# Fitting a minibinder to a PD-(D/E)XK nuclease family protein

The surface this binder covers is a stretch of helices rich in leucine, valine and aromatic side chains, bordered by loops and short strands. It belongs to a PD-(D/E)XK nuclease family protein from Rhodospirillales, possibly one domain of it. The 92-residue binder meets it with its first and third helices.

Target sequence: MPDIARLDATGVAIAVDTVSSADHRTDPVARTVALPPNHDLRQRLGQYRWDFLRATFLPVAAEPLDVAERETPGLVEGLVAFVEQLERQLGLELPAPTQKAIAAWRRSVDGRRSAADAVR

Starting binder: SRRAAIELNFNFAHRFVKRIAKNSPENLREADRLFEQFERGNEEEQADLLVELAALGMPIALKLYDEYIEREERRAERDARTGRGPRRAARR

Backbone model:
Amino acid sequence: MPDIARLDATGVAIAVDTVSSADHRTDPVARTVALPPNHDLRQRLGQYRWDFLRATFLPVAAEPLDVAERETPGLVEGLVAFVEQLERQLGLELPAPTQKAIAAWRRSVDGRRSAADAVR
Amino acid sequence: SRRAAIELNFNFAHRFVKRIAKNSPENLREADRLFEQFERGNEEEQADLLVELAALGMPIALKLYDEYIEREERRAERDARTGRGPRRAARR
């Protein structure tokens, strides 16, 4: 009996189902991938994303380290600005531990900037 | 409108959370669960889900930032201790 992988909305394999031969197909609308008979995907759920263009699974952790390193400050600053927008413009309040973590992070960033601007 | 602002912010946050959690299948799965619920929610439910998504993503982002800063501090320490820097050897 053949297997298919079921994908989440981002293309990550989150389940393996045994199906009839008629349902053994790769379908981007149904979010399924036909698997070969000796696959090992059941032991690796959540670890692989399907690439429809290459017709292969790629490890979720395959992004190069140097790219992630270069992007980290911008991604973090963007997410903090987003949280400030939630609170300021929409009146939405995050859980207290999250608010404390952001405040601590901001004090650390401001301390580094103040040290850099010591001429003032 | 408030609903439109919530939708804009949710889509923005969803993209950010998926990028910072790309190496965590559990967090990616949770982000997708929140997205699916968001699409079906009324305005109040959508606002609550936006808060949940932000609460999922913020600890991840701050941890990545701390790790980045720690690596940069260790590199600067090594460079100061050994006298190596990007420009010292090339100019001498």

All structures and effects on binding here are computational predictions, not measurements. Each variant is built on the best design so far, the template, and compared with it.

## E7R and L62I

What would you expect from E7R with L62I? Expect roughly unchanged binding. The binder's Glu7 has no steady contact, while its Leu62 rests against the target's Ala101, Ile102 and Trp105. Isoleucine keeps that position hydrophobic, but the variant's placement is uncertain, so its contacts are unknown. The template stays.

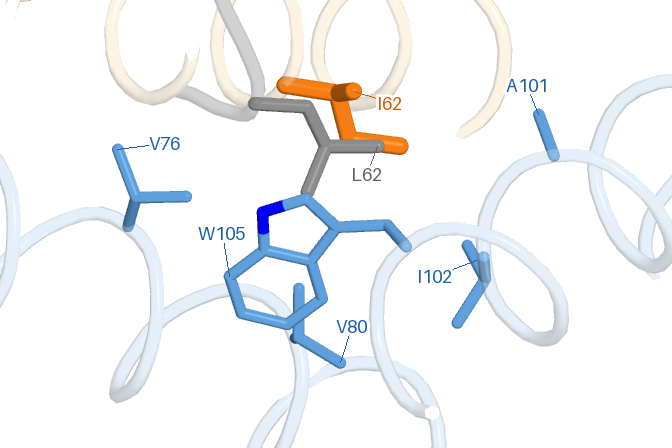
L62I near target Ala101, Ile102 and Trp105, with the old side chain gray, the new orange and target residues blue. These views use one predicted model apiece and draw its polar contacts as dashes; a bond that most other predictions lack is treated as absent in the text.

## L50A

Is predicted binding lower or higher after L50A? Neither; it is essentially the same. The binder's Leu50 touches the target's Leu86 and Leu92. Alanine should reach less far while staying nonpolar, but no reliable pose shows why this is tolerated. The change is set aside.

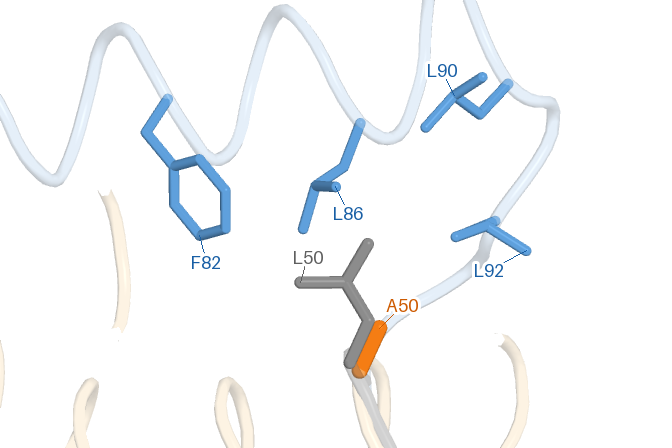
L50A, laid onto the earlier pose, near target Leu86 and Leu92.

## A55K

A quick check on A55K: gain, loss or wash? A predicted loss. The binder's Ala55 sits against the target's Pro95. A long, charged lysine may fit poorly beside that nonpolar ring, though the variant's position is unresolved.

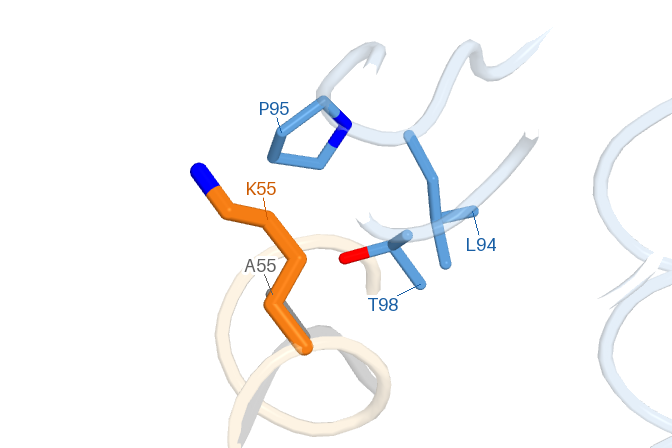
A55K, laid onto the earlier pose, near target Leu94, Pro95 and Thr98.

## Y68W

Which way does Y68W shift predicted affinity? Neither way. The binder's Tyr68 leans on the target's Pro73; tryptophan also reaches Thr72, and the binder shifts. The larger ring brings no evident benefit, and tyrosine stays.

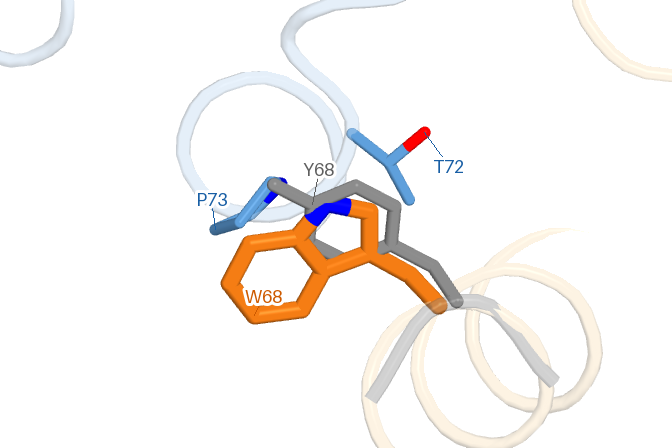
Y68W near target Thr72 and Pro73, with the old binder laid onto the new pose.

## L62Q

Should L62Q be kept or avoided? Avoided, as predicted binding drops. Glutamine puts a polar amide where the binder's leucine meets the target's Ala101, Ile102 and Trp105. The pose is uncertain, but alongside the tolerated isoleucine variant, this suggests that the patch prefers hydrocarbon.

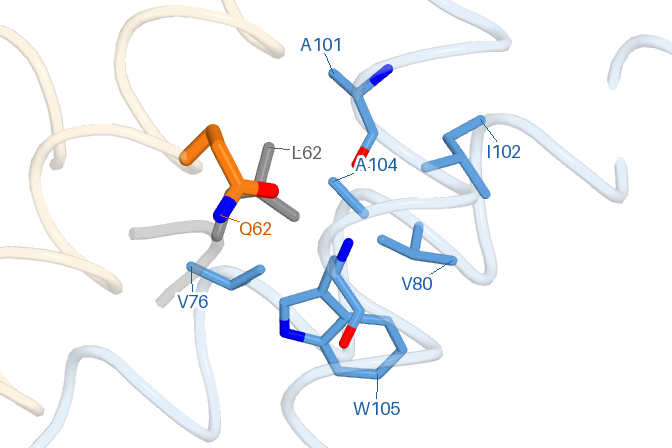
L62Q near target Ala101, Ile102 and Trp105.

## A61L

Does A61L give better affinity than the template has? Yes, by prediction. The binder's Ala61 touches only the target's Val76, whereas leucine spans Leu75, Val76 and Leu79, probably filling spare hydrophobic space. The binder also resettles, bringing its Ala5, Leu8 and Phe12 against the target's Val29, Phe52 and Leu53, respectively. This variant becomes the template.

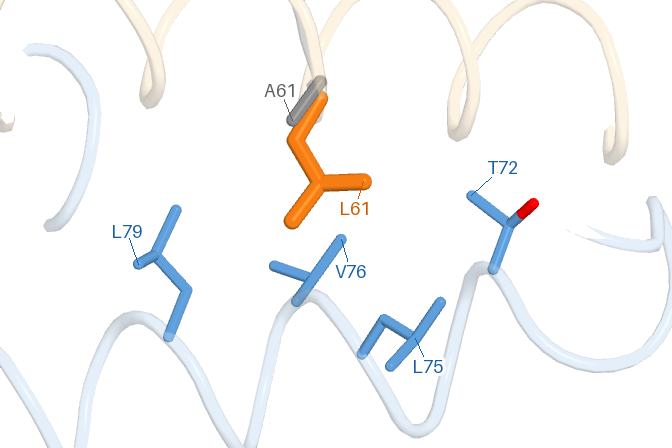
A61L near target Leu75, Val76 and Leu79, with the old binder laid onto the new pose.

## A4Y and L8I

What should happen with A4Y and L8I together? Expect weaker binding. The binder's Ala4 grazes the target's Arg31, and its Leu8 nestles against Arg31 and Phe52. Tyrosine's bulk or isoleucine's branching near the backbone could disturb this corner, but neither is tested alone and no dependable pose emerges.

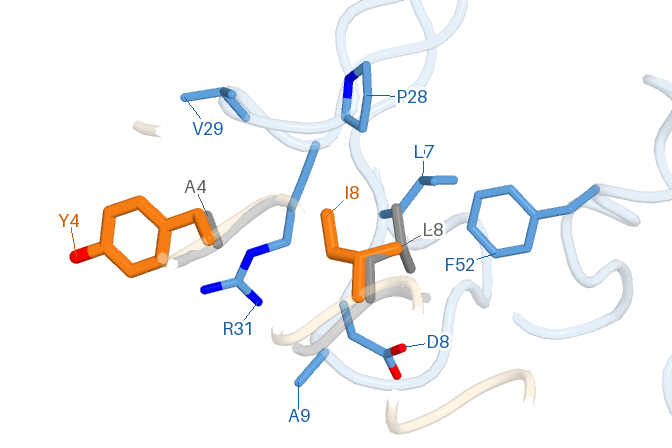
A4Y and L8I near target Arg31 and Phe52.

## E7F and N11M

Do E7F and N11M lower or raise predicted binding? They lower it. In this template, the binder's Glu7 touches the target's Ala9 and forms a salt bridge with Arg31, while the binder's Asn11 hydrogen-bonds to that alanine's backbone. The nonpolar replacements cannot reproduce these polar links, a plausible cost, although the variant cannot be placed reliably.

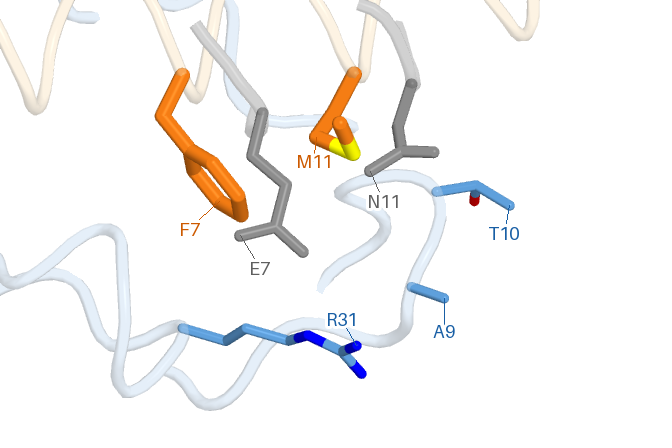
E7F and N11M near target Ala9, Thr10 and Arg31.

## L50Q

Is L50Q a gain, a loss or a wash? A large predicted loss. The binder's Leu50 still lies against the target's Leu86 and Leu92, and the new pose is unclear. Since alanine is tolerated in the starting design, polarity beside these leucines may matter more than size, though the templates differ.

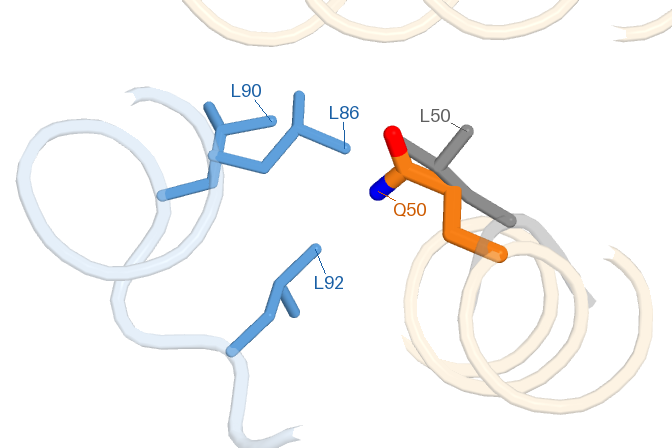
L50Q, laid onto the earlier pose, near target Leu86, Leu90 and Leu92.

## N11L

In which direction does N11L move affinity? Sharply downward, by prediction. Leucine resembles asparagine in size, but its side chain cannot hydrogen-bond to the backbone of the target's Ala9. No trustworthy pose confirms this explanation, yet it also fits the variant containing N11M.

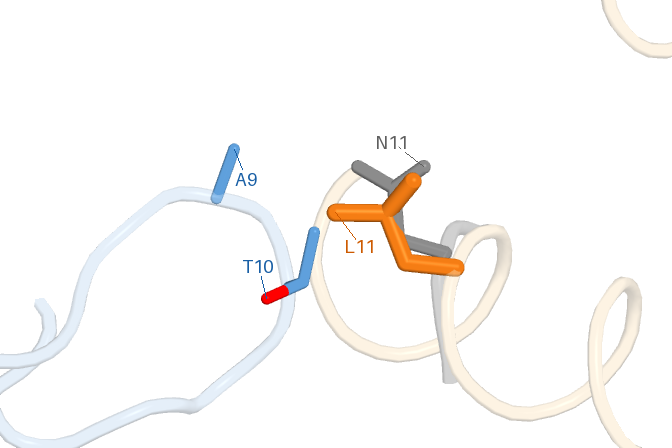
N11L, laid onto the earlier pose, near target Ala9 and Thr10.

## A4E and N9F

Should A4E with N9F be kept or avoided? Kept, as predicted binding improves. The binder's Asn9 touches the target's Phe82 and Leu86; phenylalanine extends this to Pro28, Phe52, Gln85 and Leu90, a largely nonpolar pocket suited to a ring. The binder's Glu4 settles against the target's Arg31 with a backbone hydrogen bond.

Elsewhere, the binder's Ser1 gains a backbone hydrogen bond with the target's Val29, while the binder's Arg15 loses its salt bridge to the target's Glu63. The ring is the likelier contributor, but neither change is isolated. Both enter the template.

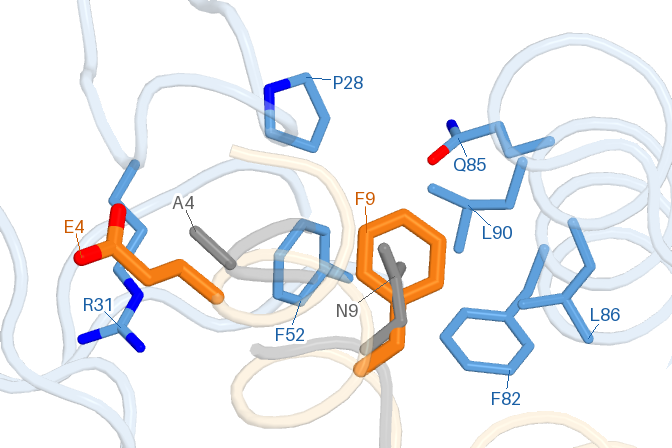
A4E and N9F near target Pro28, Arg31, Phe52, Phe82, Leu86 and Leu90.

## E4A and F12Y

Do E4A and F12Y give better affinity than the template has? Yes, far better in the prediction. The binder's restored Ala4 keeps the same contacts with the target's Arg31, so these do not require glutamate. The binder's Phe12 lies against the target's Asp51, Phe52, Leu53 and Phe82. Tyrosine retains most of that packing and adds hydrogen bonds to Asp51 and the Leu53 backbone.

The binder's Ile20 also reaches the target's Leu65. Tyrosine's hydroxyl is a plausible source of the gain, though the changes come together. This is the new template.

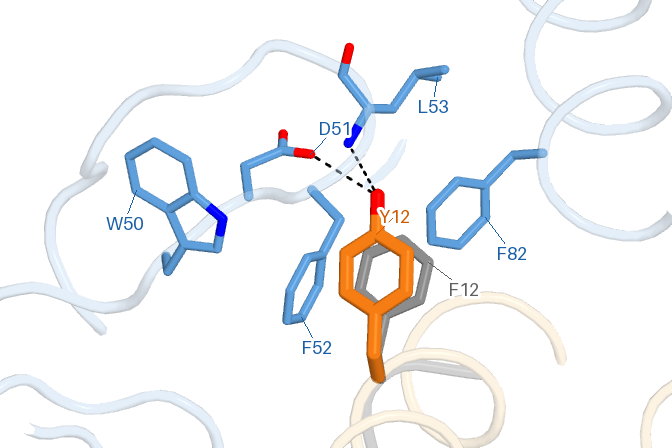
F12Y near target Asp51, Phe52, Leu53 and Phe82.

## S1K and R71L

What would you expect from S1K with R71L? Expect much weaker binding. The binder's Ser1 shares a backbone hydrogen bond with the target's Val29, which lysine only brushes. The binder's Arg71 forms a salt bridge with the target's Glu69, which uncharged leucine cannot maintain. Either loss could loosen the interface.

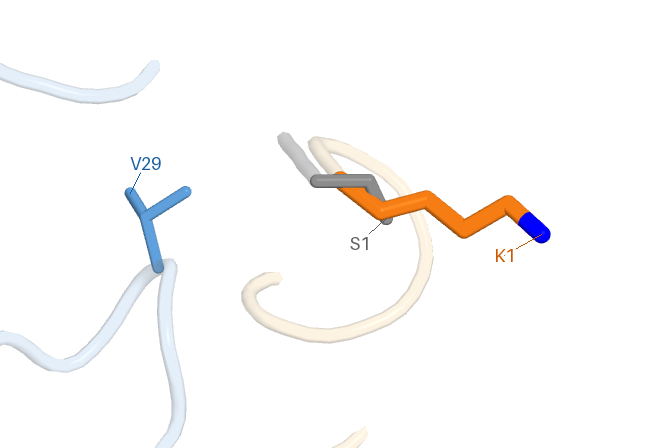
S1K near target Val29.

## Y65F and Y68W

Is predicted binding lower or higher after Y65F and Y68W? Much lower. The binder's Phe65 preserves tyrosine's packing against the target's Pro73, Val76, Trp105 and Val109, but loses the hydrogen bond to Glu77. The binder's Tyr68 now covers the target's Glu69, Arg70, Thr72 and Pro73, while tryptophan keeps only Pro73. Y68W is neutral in the starting design, but its surroundings differ here, so either change could be responsible.

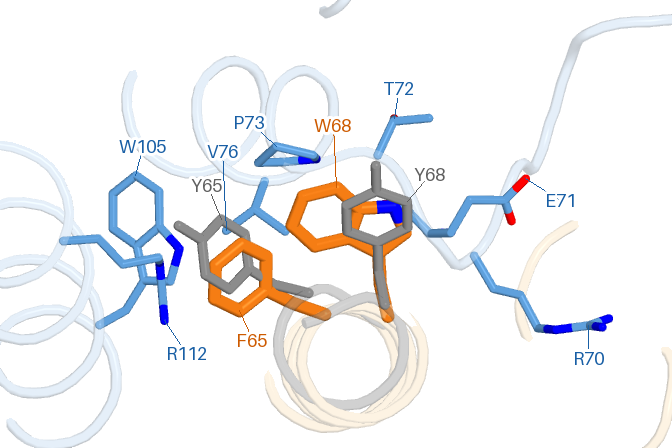
Y65F and Y68W near target Thr72, Pro73, Val76 and Trp105.

## A13L

Gain, loss or wash for A13L? A predicted gain. The binder's Ala13 has no steady contact in this template, whereas leucine reaches the target's Phe82, probably covering more of its hydrophobic ring. Some accompanying contact shifts also appear in the preceding weaker variants, so they explain little. Leu13 joins the template.

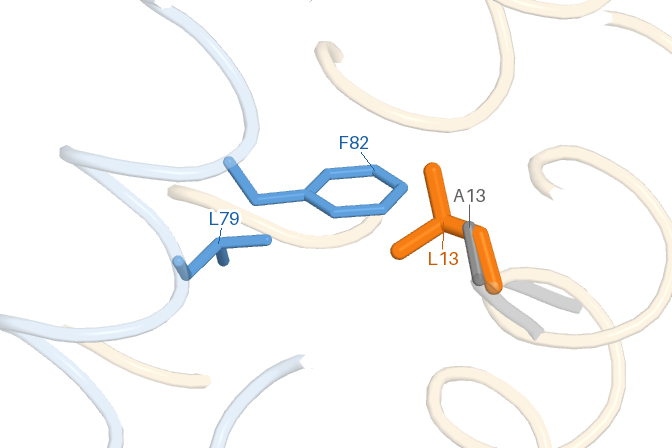
A13L near target Leu79 and Phe82.

## L8R and F16V

Which way do L8R and F16V shift predicted affinity? Steeply downward. The binder's Leu8 contacts the target's Leu7, Arg31 and Phe52, and its Phe16 contacts the target's Leu53 and Leu75. Arginine could repel Arg31, and valine may be too short to replace the ring. With the changes paired and the pose unresolved, both explanations are tentative.

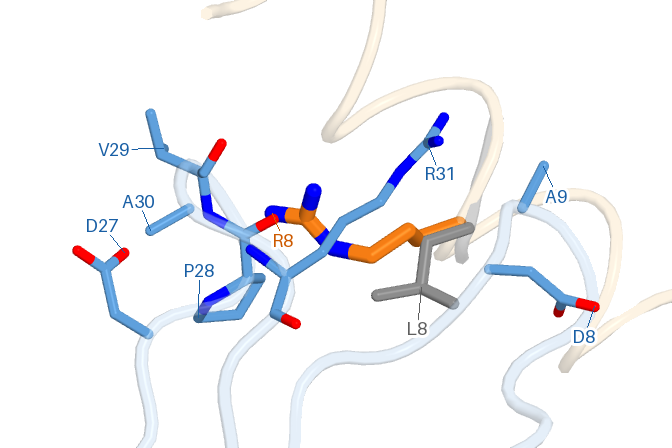
L8R, laid onto the earlier pose, near target Pro28, Val29 and Arg31.

## The resulting design

The best design carries N9F, F12Y, A13L and A61L, with position 4 back at alanine. Its interface is modelled with confidence, and its predicted binding is far better than the starting design's.

Final binder: SRRAAIELFFNYLHRFVKRIAKNSPENLREADRLFEQFERGNEEEQADLLVELAALGMPILLKLYDEYIEREERRAERDARTGRGPRRAARR

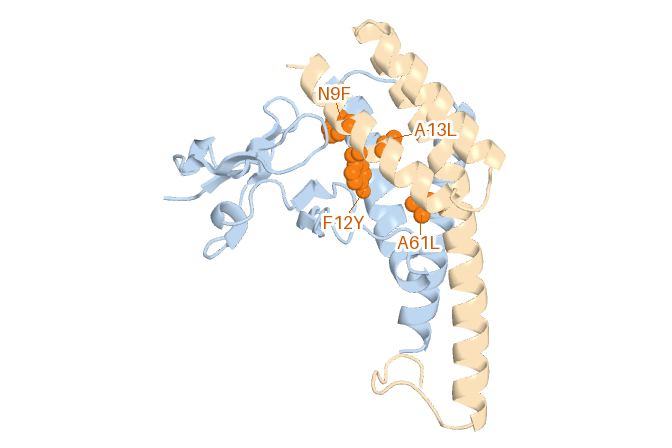
The final complex, with the target pale blue, the binder pale orange and side chains that differ from the start as orange spheres.

## What this target wants

The predictions favor well-filled hydrophobic contacts along both binder helices. On the first, they favor Phe9 between the target's Phe52, Phe82 and Leu86, with the binder's Leu13 alongside and its Leu8 and Phe16 retained. On the third, they favor Leu61 against the target's Leu75, Val76 and Leu79, nonpolar side chains at binder positions 50 and 62, and alanine at 55.

Around that core, they favor polar groups with specific partners: the binder's Asn11 for the target's Ala9 backbone, and Tyr12 for the target's Asp51 and Leu53 backbone. Paired changes give weaker grounds for keeping the binder's Ser1, Glu7, Tyr65, Tyr68 and Arg71.

The predictions argue against glutamine at binder position 50 or 62, lysine at 55 and leucine at 11. Extra bulk seems to help where it reaches uncovered nonpolar surface, provided the surrounding hydrogen bonds survive.